The target is bacterial D-tyrosyl-tRNA(Tyr) deacylase.

Target sequence: MISHVVMWKLKNISEGDEVVRRLKNLEGKIPGLISIEAGADTNRSDAAWDVVLISTHESKDALDSYQVHPDHMEVKKFIGSVAAERAVVDFSGS

Starting nanobody, numbered sequentially along the chain: QVQLQESGGGLVQAGGSLRLSCAASRSDSLIIYRNWYRQPPGMQRELVATINKPGIAGYADSVKGRFTISRDRARNTVYLQMNSLKPEDTGVYYCNAFVEDEITGKTYDYWGQGTQVTVSS

Predicted structure:
Amino acid sequence: MISHVVMWKLKNISEGDEVVRRLKNLEGKIPGLISIEAGADTNRSDAAWDVVLISTHESKDALDSYQVHPDHMEVKKFIGSVAAERAVVDFSGS
Amino acid sequence: QVQLQESGGGLVQAGGSLRLSCAASRSDSLIIYRNWYRQPPGMQRELVATINKPGIAGYADSVKGRFTISRDRARNTVYLQMNSLKPEDTGVYYCNAFVEDEITGKTYDYWGQGTQVTVSS
Repeated sequence: MISHVVMWKLKNISEGDEVVRRLKNLEGKIPGLISIEAGADTNRSDAAWDVVLISTHESKDALDSYQVHPDHMEVKKFIGSVAAERAVVDFSGS
Repeated sequence: QVQLQESGGGLVQAGGSLRLSCAASRSDSLIIYRNWYRQPPGMQRELVATINKPGIAGYADSVKGRFTISRDRARNTVYLQMNSLKPEDTGVYYCNAFVEDEITGKTYDYWGQGTQVTVSS
């Protein structure tokens, strides 16, 4: 099982809700995607990023398939139009 | 800048095959996907097939098992083999190169001019 964690800083934080909605809409649509959670940061500390994705995938192969799935490609294109910075951690969980 | 040029479109009878080509003017390490989209008559452009840097392919449900995307890295060219064509596959096919700056998350596209595919019954 692979955990996929992505954070973004957005050009305009007002886009955060739309990013979250598009990410959550992937739930149930992609084979091998176990769960998806997304949210906009609420605390707004000095170190805060703007939006997070936390998804879990059955395997590395499932994560790879997620990356090329048409529904994911549409979401990635939208996020890319509003993103300023991106960070990612992928790790093995139980 | 990367310039993309499609070729291989045409008229074919249902059940037939076509192979589209998309030559890129140069390679670019920031290109993360090479894609084929299509625009059916009176409809919006839709993603048909994608291939990423490592060579993993993804397909729209409507074409799985009939279409195959492949790449010739030496020629900077991507192909779409379209088998068992149906009238529903009719449309203008566009190749696309999708760029992402992994640090900023910023994305943009290069597009070809399009090639017509017409499938008659």

All structures and effects on binding are computed estimates, presumably reasonable, and none has been measured.

In trial 1, E100L+I103R+D109E is predicted to be very harmful relative to the starting design, the first template. There, binder Glu100 forms salt bridges with target Lys76 and Arg86, binder Asp109 pairs with target Lys77, and binder Ile103 shares a backbone hydrogen bond with target Arg86. The variant cannot be placed reliably on the target, and no single substitution can be blamed.

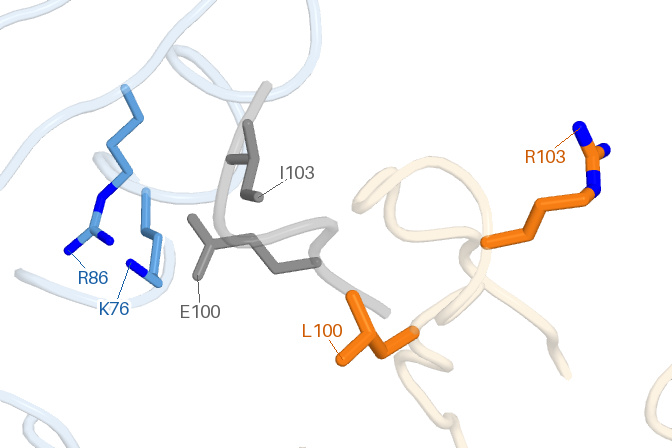
I103R and E100L near target Lys76 and Arg86, overlaid on the template's pose, with old side chains gray, new ones orange and target residues blue. Each close-up shows one of several predicted models, with close polar atoms joined by dashes; some don't hold up in repeat predictions, and the text doesn't count them.

Trial 2, A57T+F98L+K106Q, is expected to give a much stronger binder and becomes the template. Binder Phe98 lay against target Lys76 and Lys77, whereas the smaller leucine keeps only Lys77. Binder Lys106 merely grazed target Gly80, but glutamine hydrogen-bonds to the backbone of target Ala83, and binder Thr104 now meets target Ala84. Position 57 remains peripheral. The new bond and the removal of positive charge near a basic surface may both help, although neither is isolated.

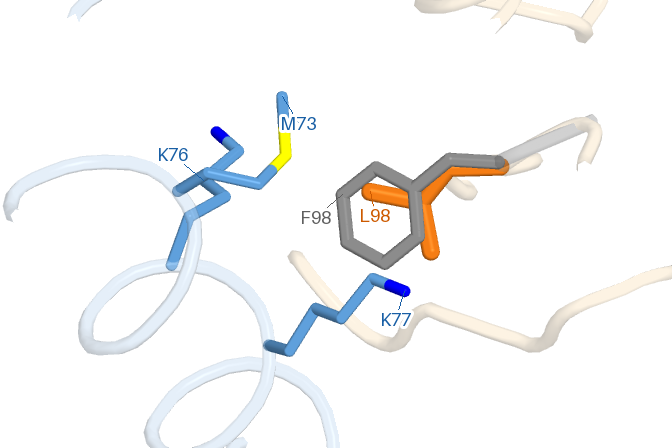
F98L beside target Met73, Lys76 and Lys77.

N52R+E102D, in trial 3, is expected to make a much weaker binder. Binder position 52 still rests on target Val68, and 102 still only brushes target Arg86. Elsewhere, binder Glu100 regains its salt bridge to Arg86, but the contacts with target Ala83 and Ala84 disappear. A long, charged arginine may be a poor neighbor for the nonpolar valine.

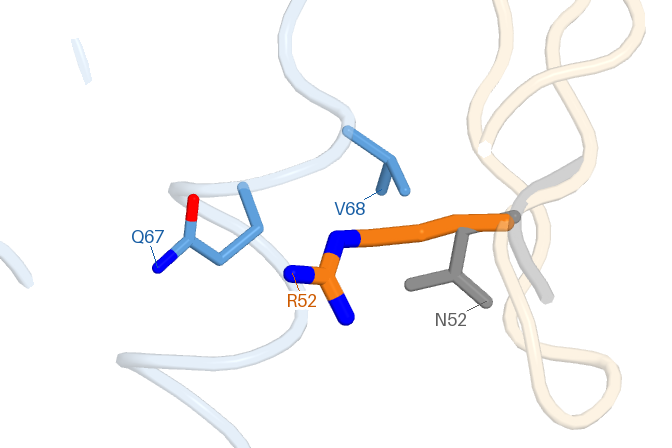
N52R beside target Gln67 and Val68.

Trial 4 introduces N52S+I56V+I103S, which is predicted to be harmless but no improvement, so the template stands. Binder Ser52 loosens its contact with target Val68, while Val56 covers target Asp64 and Val68 as isoleucine did. Binder Ser103 retains the bond to target Arg86, which uses only backbone atoms.

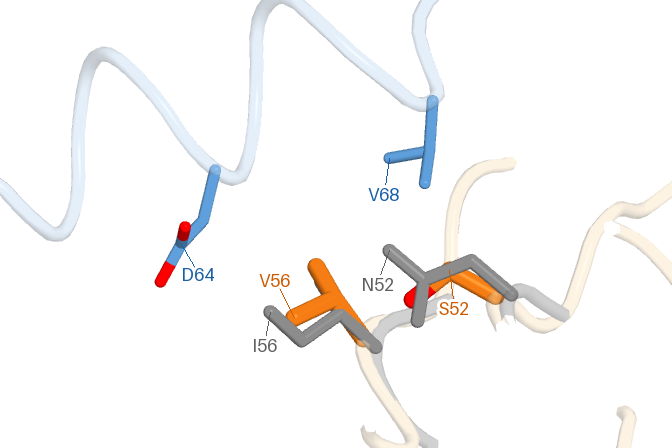
I56V and N52S beside target Asp64 and Val68.

For trial 5, G58N+G105R is predicted to be very harmful, and no dependable binding arrangement emerges. In the template, binder Gly58 lightly touches target Val68, and binder Gly105 skims target Gly80, Ala83 and Arg86. Either glycine may provide clearance or a backbone shape that larger residues disfavor.

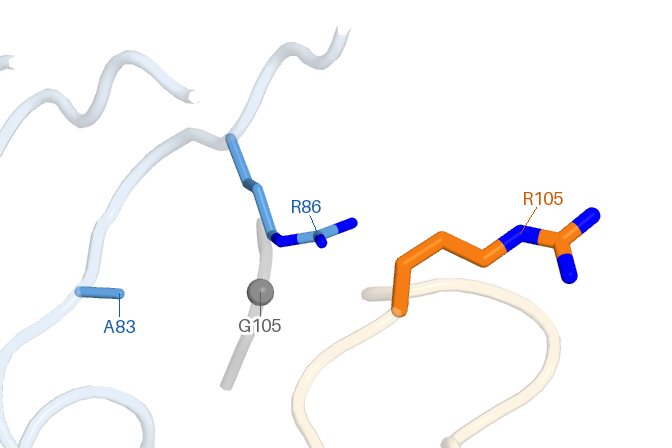
G105R near target Ala83 and Arg86, overlaid on the template's pose.

The trial 6 variant, P54A+L98F+E100L, is expected to be a weaker binder. Restoring binder Phe98 recovers packing against target Lys76, but Leu100 gives up the salt bridge to that lysine and scarcely reaches target Arg86. Binder Tyr37 also loses its hydrogen bond to target Lys77, while position 54 stays off the interface. The added packing apparently does not repay these losses.

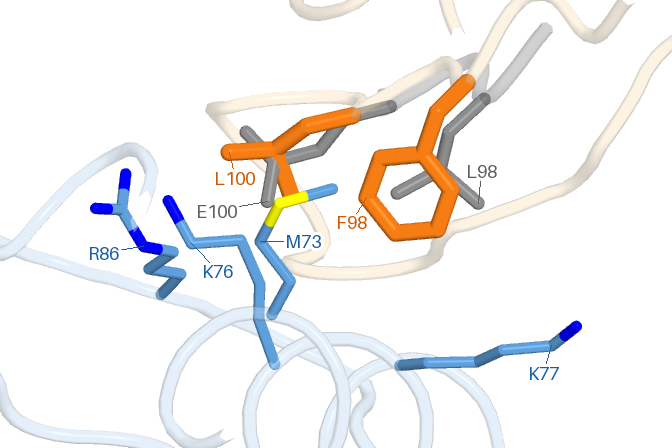
L98F and E100L with target Met73, Lys76, Lys77 and Arg86.

Trial 7 combines I103Y+G105Y+D109T and is predicted to be very harmful. The modelled complex is too uncertain to show new contacts. Threonine cannot reproduce the salt bridge from binder Asp109 to target Lys77, and the tyrosines may crowd the binder's CDR3 loop where it runs along target Arg86.

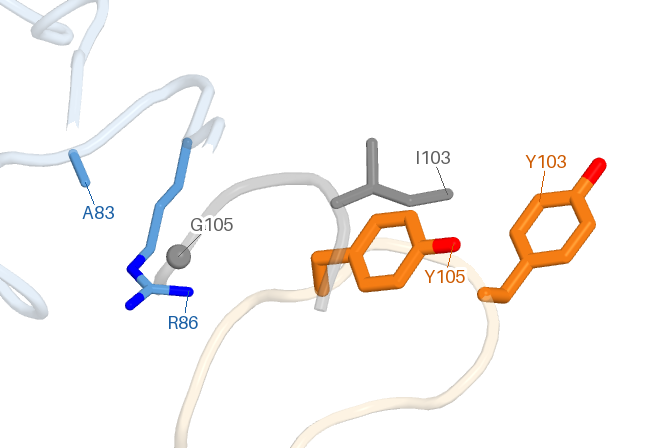
G105Y and I103Y near target Ala83 and Arg86, overlaid on the template's pose.

With Y59M+T107Y+D109E, trial 8 is expected to yield a much weaker binder, again without a trustworthy placement. Binder Tyr59 had little contact with target Pro70, and Glu109 preserves the negative charge. Binder Thr107, however, sat against target Gly80 and shared a backbone hydrogen bond with it, a close approach that may leave no room for tyrosine.

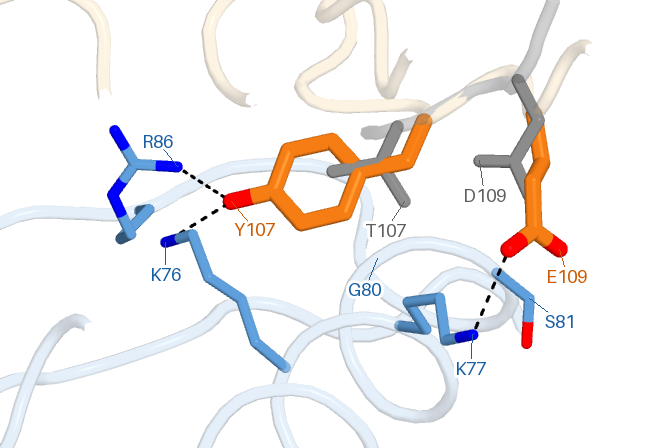
T107Y and D109E with target Lys76, Lys77, Gly80, Ser81 and Arg86.

In trial 9, I32L+T50A+I103T is predicted to be essentially neutral, and the template is retained. Binder Leu32 loses a marginal contact with target Lys76, and Ala50 largely withdraws from target Val68. Binder Tyr33 now leans on both of those residues, perhaps compensating. Thr103 keeps the backbone bond to target Arg86.

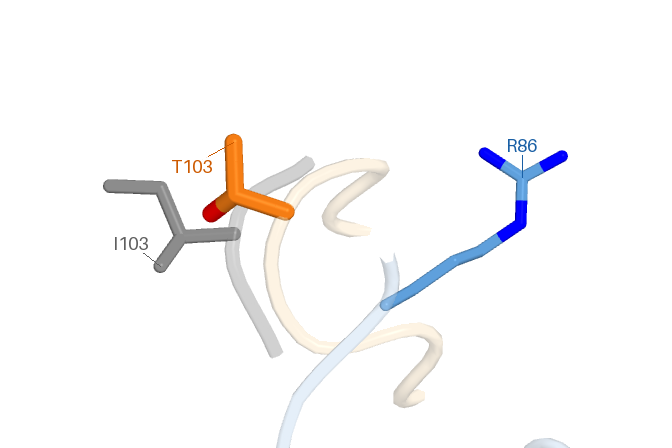
I103T beside target Arg86.

Y33F+I103E, in trial 10, is predicted to be very harmful. Without its hydroxyl, binder residue 33 loses the hydrogen bond to the backbone of target Gln67, although the ring contacts target Val68, Met73 and Lys76. Binder Glu103 preserves the backbone bond to target Arg86. The missing hydroxyl is the likelier cause, but an effect of the added charge cannot be excluded.

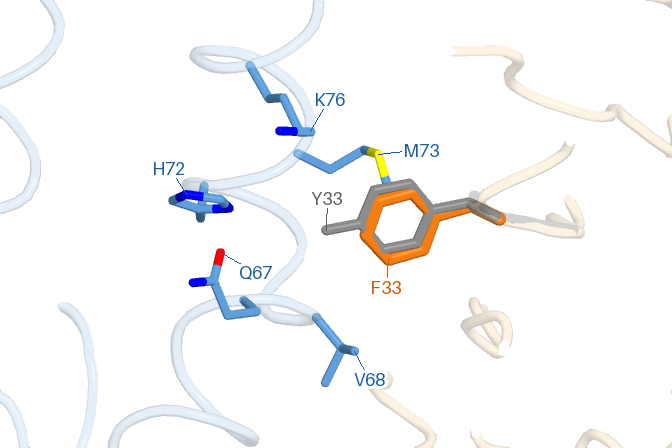
Y33F among target Gln67, Val68, His72, Met73 and Lys76.

Trial 11, Y59F+I103L+G105E, is expected to produce a weaker binder. Binder Glu105 gains a salt bridge with target Arg86, but binder residues 103, 104 and 106 lose their hydrogen bonds to the backbones of target Arg86, Glu85 and Ala83. Position 59 changes little. The new ion pair seems to come at the expense of the loop's alignment with the target strand.

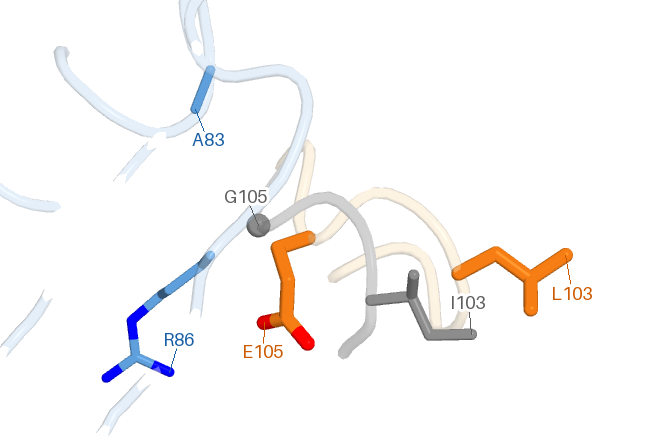
G105E and I103L beside target Ala83 and Arg86.

In trial 12, I32V+I103R is predicted to be helpful, and both substitutions enter the template. Binder Val32 drops its faint contact with target Lys76, and neighboring Tyr33 settles against that lysine. Binder Arg103 makes the same backbone bond to target Arg86 as isoleucine. The shift of Tyr33 may matter, whereas the contacts reveal no advantage for arginine itself.

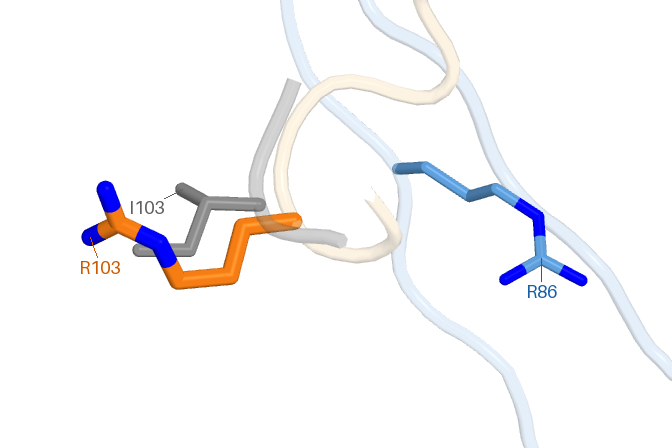
I103R beside target Arg86.

N52D+G105R is expected to make the trial 13 variant a much weaker binder, and its position on the target is unresolved. Binder Asn52 had rested on target Val68, and Gly105 lay just within reach of target Ile79, Gly80, Ala83 and Arg86. Charge beside the valine and bulk in place of glycine are both plausible causes, consistent with trials 3 and 5.

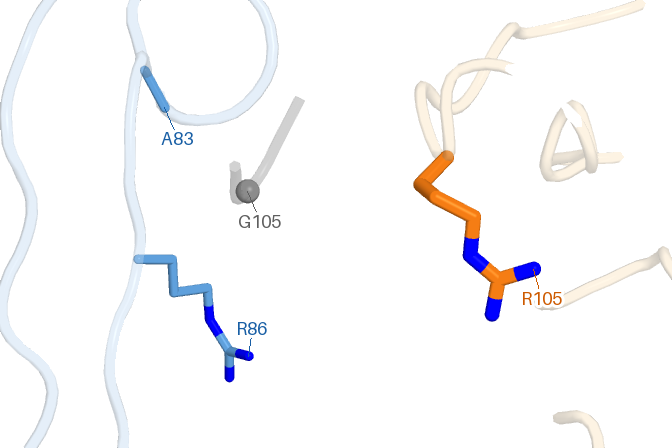
G105R near target Ala83 and Arg86, overlaid on the template's pose.

Trial 14 applies E100F+D109E, is expected to give a stronger binder, and supplies the new template. Binder Phe100 trades the salt bridge with target Lys76 for packing against Lys76 and Arg86. A broad aromatic ring may suit these long cationic side chains better than the leucine of trial 6. Binder Glu109 keeps the salt bridge to target Lys77 and, being longer than aspartate, also lies against it. Either substitution could account for the gain.

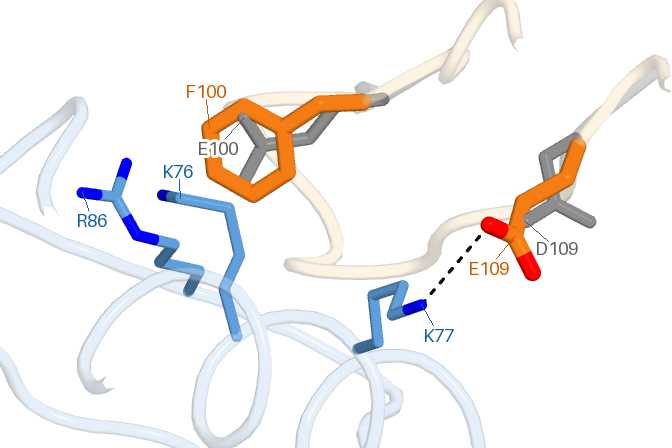
E100F and D109E with target Lys76, Lys77 and Arg86.

L30G+I31N+Y108E, in trial 15, is predicted to be helpful and is carried into the template. None of these binder positions contacts the target consistently, before or after. Nevertheless, binder Tyr33 gains a hydrogen bond to target Lys76, and binder Thr107 gains packing against it. The effect is presumably indirect, perhaps through the shapes of CDR1 and CDR3.

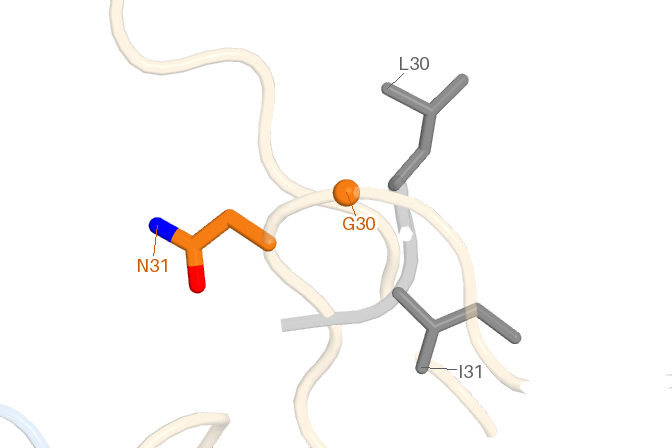
L30G and I31N, with no target residue near enough to be drawn.

In trial 16, F100D+E102Y+T107S is expected to give a weaker binder. Binder Asp100 restores a salt bridge to target Lys76 but forfeits the ring's packing, and Tyr102 loses the hydrogen bond that the Glu102 backbone made to target Arg86. Binder Ser107 makes a backbone bond with target Gly80 but lacks threonine's packing against Gly80 and Lys76. Binder Tyr33 also loses its bond to Lys76. Charge pairing apparently cannot replace the close fit.

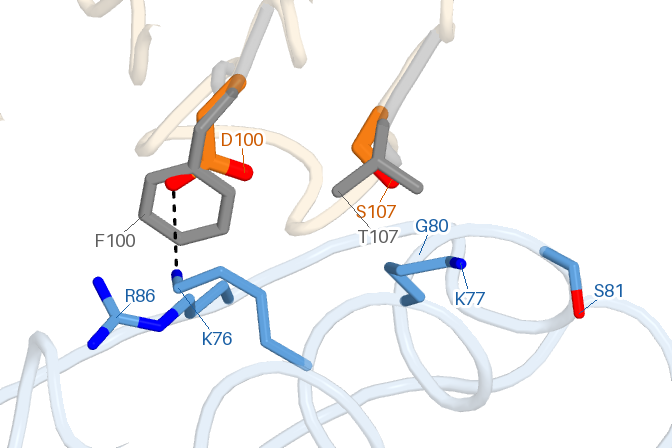
T107S and F100D with target Lys76, Lys77, Gly80, Ser81 and Arg86.

Trial 17, L98Q+T107D+E109Q, is predicted to be harmful. Binder Asp107 exchanges packing for a salt bridge with target Lys76. Meanwhile, target Lys77 loses the packing of binder Leu98, the salt bridge from Glu109 and the hydrogen bond from Tyr37. Stripping this lysine of its partners probably outweighs the new pair.

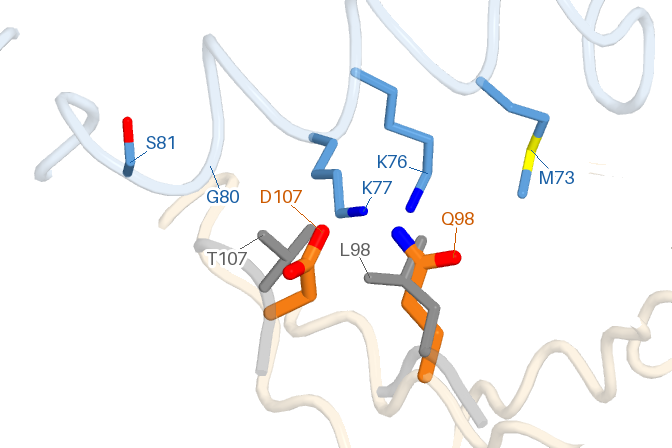
T107D and L98Q with target Met73, Lys76, Lys77, Gly80 and Ser81.

The best design overall is the template from trial 15, carrying L30G+I31N+I32V+A57T+F98L+E100F+I103R+K106Q+Y108E+D109E. It is expected to be a much stronger binder than the starting nanobody, and its interface is modelled with confidence.

Final sequence: QVQLQESGGGLVQAGGSLRLSCAASRSDSGNVYRNWYRQPPGMQRELVATINKPGITGYADSVKGRFTISRDRARNTVYLQMNSLKPEDTGVYYCNALVFDERTGQTEEYWGQGTQVTVSS

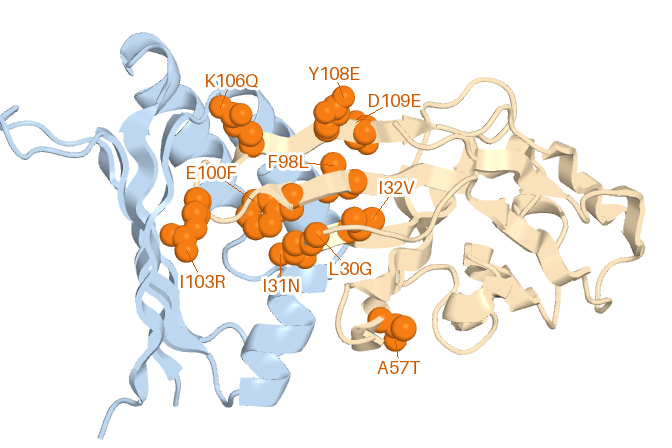
The whole final complex, with the target pale blue, the binder pale orange and side chains that differ from the start as orange spheres.

The predictions favor a binder that surrounds the target's helical Lys76 and Lys77 while pairing backbones with its strand at Glu85 and Arg86. Because substitutions were always combined, individual preferences remain inferences. Target Lys77 appears best served by binder Leu98, an acidic Glu109 and the hydroxyl of Tyr37. Target Lys76 favors close packing from binder Tyr33, an aromatic Phe100 and a compact Thr107, with Tyr33 also hydrogen-bonding.

Along the strand, binder residues 102 to 104 bond through their backbones, and position 103 accepts isoleucine, serine, threonine or arginine. Binder Gly105 seems to preserve this alignment, while the amide of Gln106 reaches target Ala83. At the other end of the site, uncharged binder residues Leu47, Thr50, Asn52 and Ile56 cover target Val68, Pro70 and Met73, with smaller side chains tolerated at 50, 52 and 56.

On the binder, the predictions disfavor replacing Gly105, removing the Tyr33 hydroxyl, placing charge at 52, neutralizing 109, and sacrificing packing at 100 or 107 merely to add a salt bridge.